# Mutating a nanobody against an Aha1-like domain

The target is the Activator of Hsp90 ATPase homologue 1/2-like C-terminal domain-containing protein from Rhodospirillales bacterium TMPK1.

Target sequence: MTTITDIKIRRTYDVPAQRIYDAWTDPTQLRQWFTPGGTFEGDVRVGGTYQQSMPGSHCGGQSGTYLHLDPPRLIEFTWTSPNGTDGRETIVRIEILDLGTACELVLTHMRLPDDKMQGHAEGWTELGNLLAKHVGSK

Starting nanobody, numbered sequentially along the chain: QVQLQESGGGLVQPGGSLRLSCAASGFTFSIYYARWYRQAPGEEREFVAFILWSDGSTNYADSVKGRFTISRDNGKNTLYLQMNSLKPEDTAVYFCVALFDDFSKSWGQGTQVTVSS

This is the structural model for those sequences.
Amino acid sequence: MTTITDIKIRRTYDVPAQRIYDAWTDPTQLRQWFTPGGTFEGDVRVGGTYQQSMPGSHCGGQSGTYLHLDPPRLIEFTWTSPNGTDGRETIVRIEILDLGTACELVLTHMRLPDDKMQGHAEGWTELGNLLAKHVGSK
Amino acid sequence: QVQLQESGGGLVQPGGSLRLSCAASGFTFSIYYARWYRQAPGEEREFVAFILWSDGSTNYADSVKGRFTISRDNGKNTLYLQMNSLKPEDTAVYFCVALFDDFSKSWGQGTQVTVSS
């Protein structure tokens, strides 16, 4: 039995919570910062599905289903990829704490295989940098 | 799974130069970032250089700043490490590593660089 340990990434952004929520839930914005030059196809509502990939992806990108959407504070979706999760369905939860003109984002990634955790922790950290750049935050 | 392969290592005199390459087998890179690491005998693996694939921004270990340059060739999807002004303390096995767009991470098998008179 694989030991289950969630990834948790915490970061403050110098923009209001709604700006971060929109960046994660607007396909036009996702194509700018999350899959630059690539694709995002999705129906961003509870029960809606998505498929995304970078340009020329050999790994098929990621797909999933939105589980919870509670603007501006909660986004939760499943996350599956052939190589990134060995085809296993995992869960990403994004919690956004409103601090007024700033916010704190906590990303929790659950059910990842142990050998995929380091890559996802590093990947979410780098995407956090791209998100900050996208919204004009440090 | 994509595998990475380094090349360009060898024996060089102090003050010399080498250019290392790292290529993915089979497919074009679709990555978030790449890094070079090195490991000397009996030592822990040491960070050398980093490149963010989207905008080309770079970062280097202090020990190699001004001497080493990480770069990429988007048309061939090849990662490079240009190493100038080589010193005996640069002797190590050099590894590339990439984080792919599905957050899978792959390491190369390494290429030996030996700086000796």

Every structure and outcome here is a computer prediction, with nothing measured in the lab.

## Round 1

Problem: The nanobody's Y33, in CDR1, hydrogen-bonds to target E122 and lies against E122 and E126. What does Y to I at position 33 do?

Solution: It is predicted to boost binding and is carried forward. I33 touches only E126, but neighboring Y32 gains contacts with target E126, L130 and the L127 backbone. The smaller side chain may let CDR1 settle against this helix.

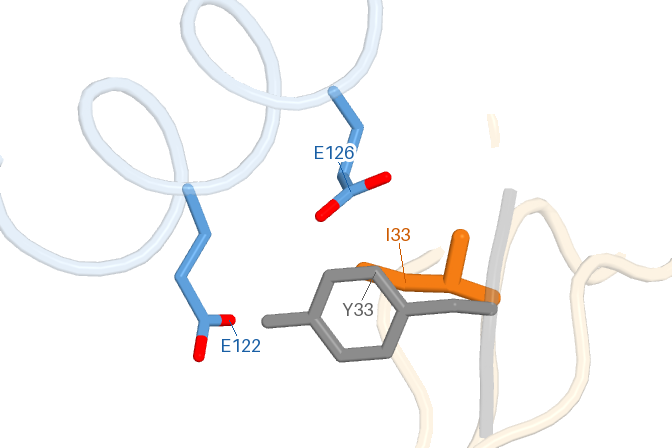
Y to I at position 33 beside target E122 and E126, with the old side chain gray, the new orange and target residues blue. Only one of the repeated predictions is pictured each time, with dashes for its possible hydrogen bonds; a bond that most other predictions lack is treated as absent in the text.

## Round 2

Problem: L99, in CDR3, rests against target G119 and E122. How does L to R at position 99 fare?

Solution: The variant is a poorer predicted binder, so the parent sequence stays. R99 forms salt bridges with target E122 and E126, while the nanobody's R35 switches from E122 to E126. Two arginines may be competing for one acidic patch.

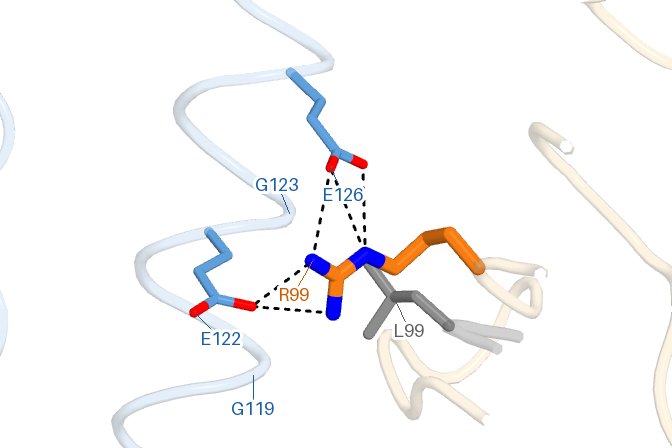
L to R at position 99, with target G119, E122 and E126.

## Round 3

Problem: In CDR1, F27 grazes target H58, while Y32 contacts E126, L127 and L130. What follows from F to I at position 27 with Y to M at position 32?

Solution: The pair is predicted to diminish binding and is dropped. I27 reaches target C59, but M32 keeps only E126. Losing tyrosine's leucine contacts and backbone hydrogen bond is a plausible cause, though the mutations are not separated.

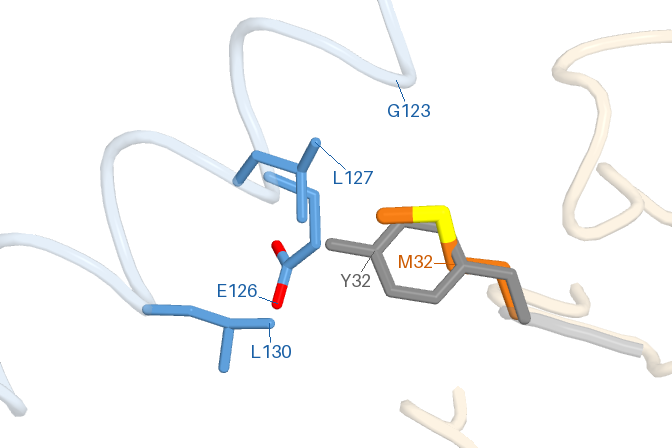
Y to M at position 32, with target E126, L127 and L130.

## Round 4

Problem: S104, in CDR3, lightly brushes target N83 and G84. What about S to R at position 104?

Solution: This is a much poorer predicted binder, and the parent sequence stands. No reliable complex emerges, so contacts cannot explain it. Perhaps the long, charged side chain lacks room.

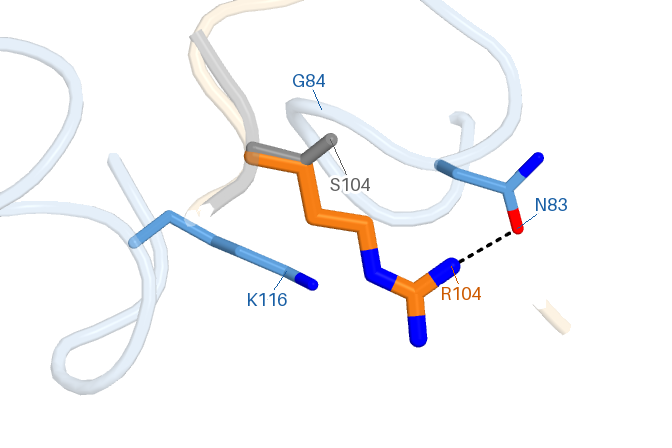
S to R at position 104, with target N83, G84 and K116.

## Round 5

Problem: In CDR2, F50 leans on target E126 and S54 skims target P36. What happens with F to L at position 50 and S to A at position 54?

Solution: Together they are predicted to diminish binding, and neither is kept. A54 sits against P36, but L50 finds no consistent partner, and the nanobody's Y32 and D102 lose backbone hydrogen bonds to the target. Leucine may lack the ring's reach, although either mutation could be responsible.

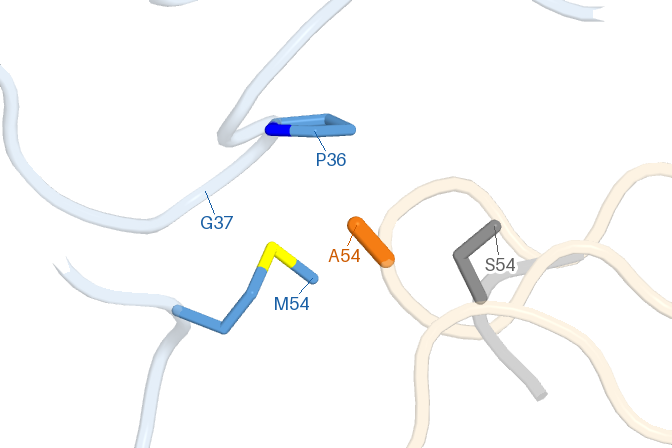
S to A at position 54, with target P36, G37 and M54.

## Round 6

Problem: In CDR3, D102 hydrogen-bonds to target G84's backbone, and F103 nestles among W79, H120, G123, W124 and L127. Consider D to S at position 102 with F to M at position 103: what results?

Solution: A far poorer predicted binder results, with no dependable placement on the target, and it is discarded. Methionine may fill that aromatic pocket badly, or serine may miss aspartate's hydrogen bond.

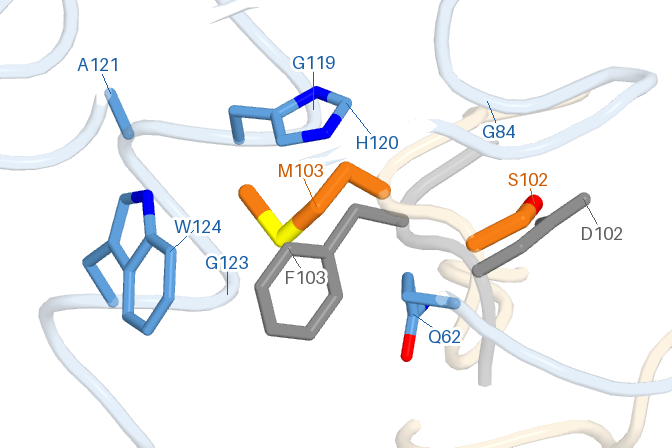
D to S at position 102 and F to M at position 103, overlaid on the parent's pose, with target G84, H120 and W124.

## Round 7

Problem: CDR1's F29 touches target C59, while CDR3's D101 hydrogen-bonds to target M54 and Q62. What comes of F to S at position 29 with D to F at position 101?

Solution: The pair is predicted to boost binding and enters the parent sequence. F101 contacts target F34, T35, S53, M54 and Q62, keeping its backbone bond to Q62. S29 makes only light contacts, while nearby F27 and T28 gain backbone hydrogen bonds to target N83 and C59. Covering a partly nonpolar patch with a ring probably helps, but the credit cannot be divided.

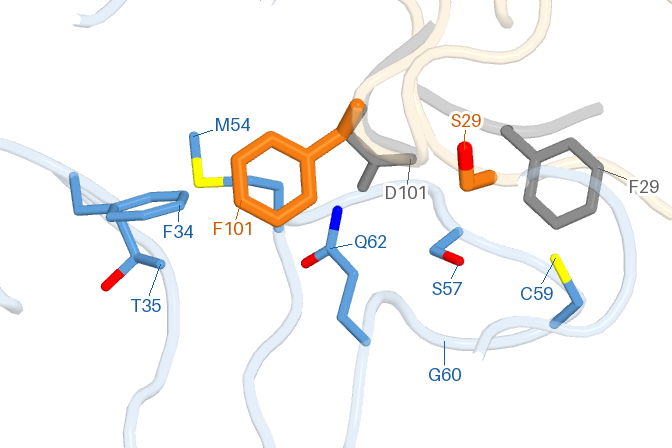
D to F at position 101 and F to S at position 29, with target F34, M54, C59 and Q62.

## Round 8

Problem: S29 brushes target S57, C59, G60 and N83, and F101 covers the patch around target M54. How do S to G at position 29 and F to R at position 101 compare?

Solution: They are predicted to diminish binding sharply and are set aside. R101 hydrogen-bonds to target F34's backbone but loses T35 and S53, and the nanobody's F27 and T28 lose their backbone bonds. Charge may suit this patch poorly, or glycine may loosen CDR1.

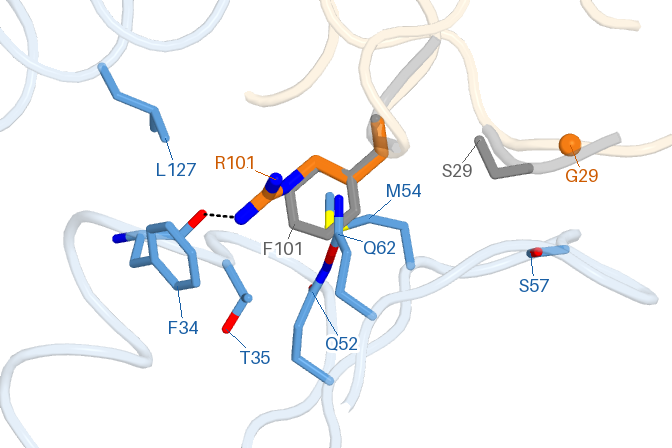
F to R at position 101 and S to G at position 29, with target F34, M54 and S57.

## Round 9

Problem: Y32 lies across target E126, L127 and L130. What is the effect of Y to V at position 32?

Solution: The mutant is a much poorer predicted binder, leaving the parent sequence in place. V32 touches only E126, and the nanobody's F27 loses target P82 and N83. Like methionine earlier, valine misses both leucines, suggesting that the large ring matters.

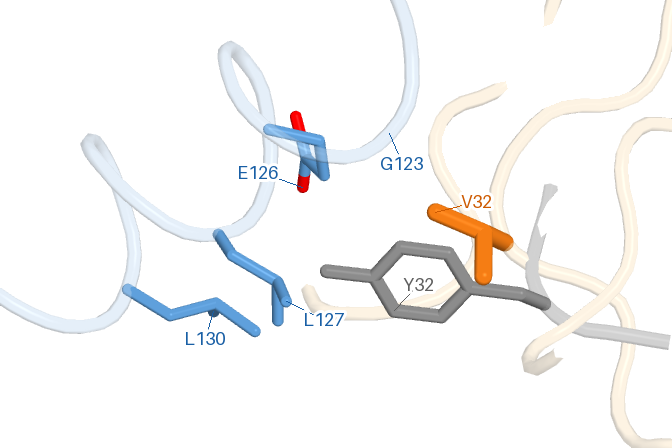
Y to V at position 32, with target E126, L127 and L130.

## Round 10

Problem: I33 touches target E126, close to E122. Where does I to R at position 33 lead?

Solution: It is predicted to diminish binding and is not retained. R33 forms salt bridges with both glutamates, so the contacts alone do not explain this. Since isoleucine also outperforms tyrosine, the position may prefer a compact, nonpolar side chain.

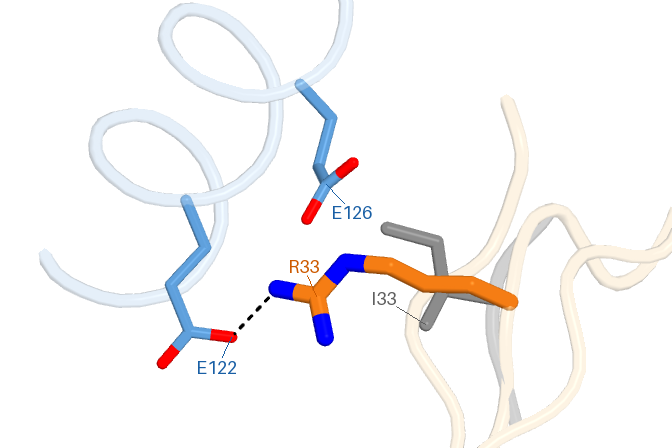
I to R at position 33, with target E122 and E126.

## Round 11

Problem: L99 still sits against target G119 and E122. What does L to Q at position 99 bring?

Solution: The mutation is predicted to diminish binding greatly, so leucine stays. Q99 hydrogen-bonds to G119's backbone, but the nanobody repositions and its F27 loses target C59, P82 and N83. Glutamine may give up nonpolar contact without offering a compensating charge.

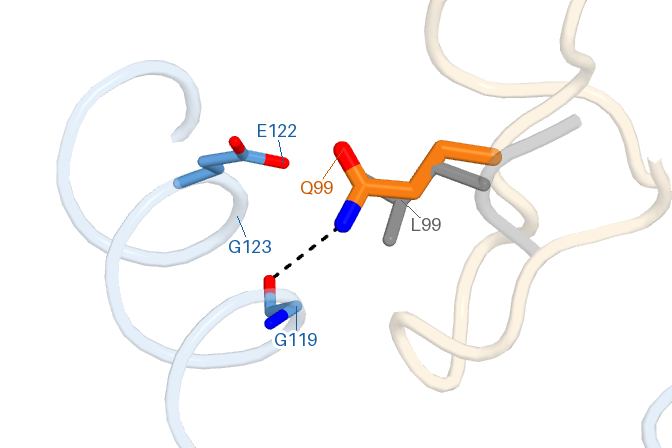
L to Q at position 99, with target G119, E122 and G123.

## Round 12

Problem: CDR2's L52 contacts target E126, and D102 lies against target N83 and G84, hydrogen-bonding to the latter. How do L to I at position 52 and D to N at position 102 perform?

Solution: They give a far poorer predicted binder and are dropped. No trustworthy complex is available to explain why. Both variants lacking D102 fare badly, hinting that aspartate matters, but each carries a second mutation.

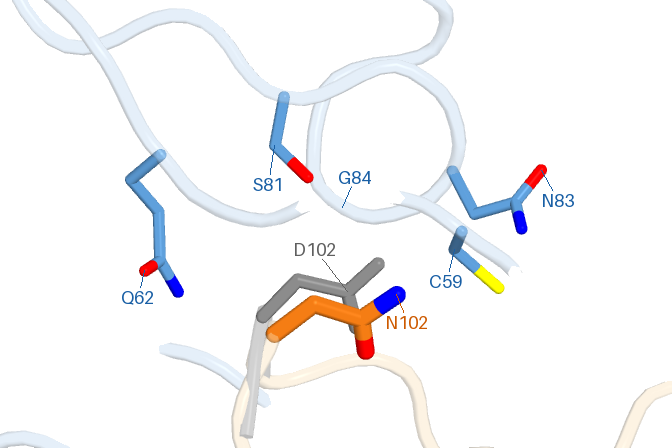
D to N at position 102, with target S81, N83 and G84.

## Round 13

Problem: R35, in CDR1, forms a salt bridge with target E122, which L99 also touches along with G119. What happens with R to L at position 35 and L to R at position 99?

Solution: The combination is a better predicted binder and becomes the parent sequence. R99 bridges to target E122 and E126, and L35 rests against E126. The nanobody reorients, bringing Y32 to target F34 and M54 and taking F27 away from P82 and N83. Removing R35 may relieve the competition suspected in round 2, although positions 29 and 101 have also changed since then.

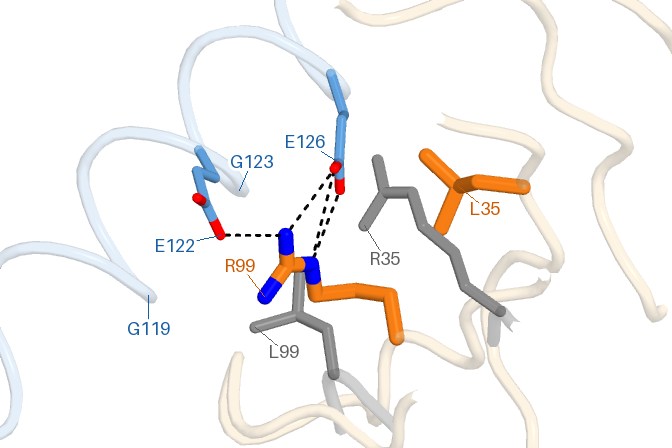
L to R at position 99 and R to L at position 35, with target G119, E122 and E126.

## Round 14

Problem: F27 now contacts target G56 and H58. What about F to W at position 27?

Solution: Predicted binding is essentially unchanged, and the parent sequence remains. W27 keeps only H58, so the larger ring apparently adds nothing useful.

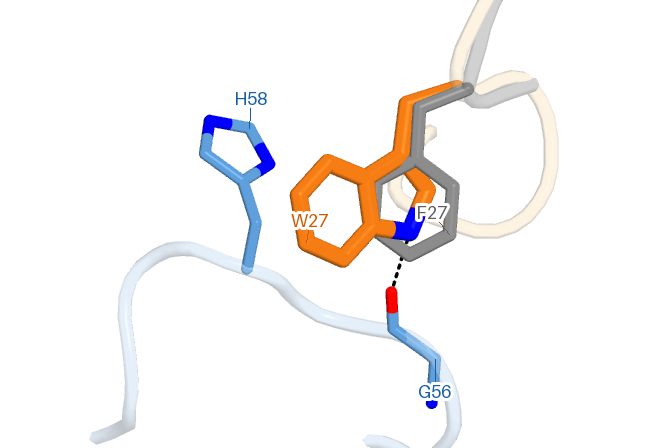
F to W at position 27, with target G56 and H58.

## Round 15

Problem: N59, in CDR2, touches target N129. What does N to V at position 59 do?

Solution: The variant is a comparable predicted binder and is not adopted. V59 also touches N129, suggesting that this contact needs no amide.

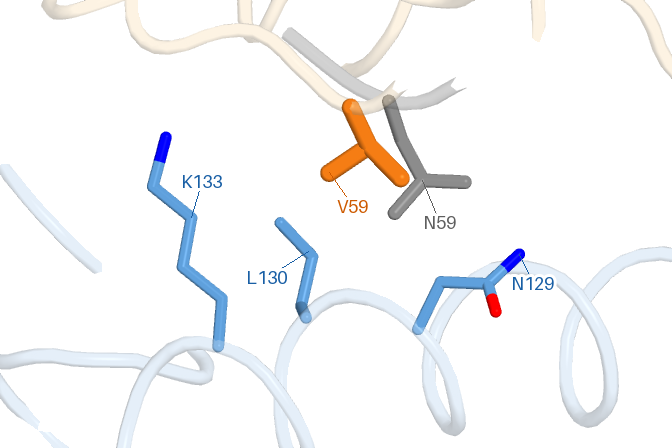
N to V at position 59, with target N129, L130 and K133.

## What this target wants

The best design comes from round 13, carrying S29, I33, L35, R99 and F101. It is a far better predicted binder than the start, with a confidently modelled interface.

Final sequence: QVQLQESGGGLVQPGGSLRLSCAASGFTSSIYIALWYRQAPGEEREFVAFILWSDGSTNYADSVKGRFTISRDNGKNTLYLQMNSLKPEDTAVYFCVARFFDFSKSWGQGTQVTVSS

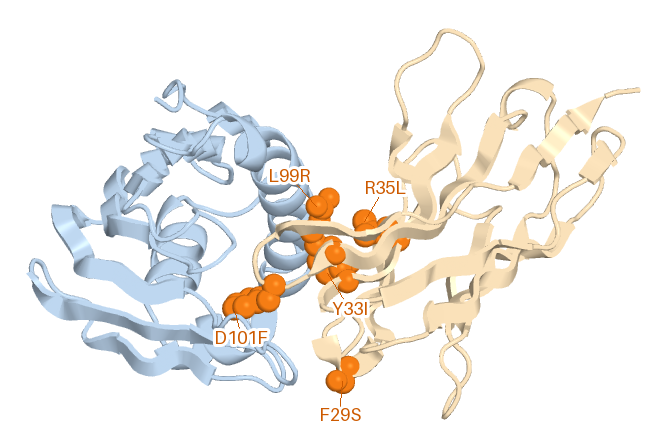
The final complex, target pale blue and nanobody pale orange, with side chains that differ from the start as orange spheres.

The predictions favor three aromatic anchors on the nanobody: Y32 against target M54 and L127, F101 over the F34 and M54 patch, and F103 in the pocket around W79 and W124. Target E122 and E126 appear best served by the nanobody's R99 and K105, with nonpolar I33 and L35 nearby and framework Y37 hydrogen-bonding to E126. The nanobody's F50 and L52 add contact with target L130, while positions 27 and 59 tolerate the single mutations tried there.

The predictions argue against crowding arginines around the glutamates, shrinking Y32, or placing glutamine at 99 or arginine at 104. Replacing F50, F101, D102 or F103 also looks risky, though that evidence comes from paired mutations.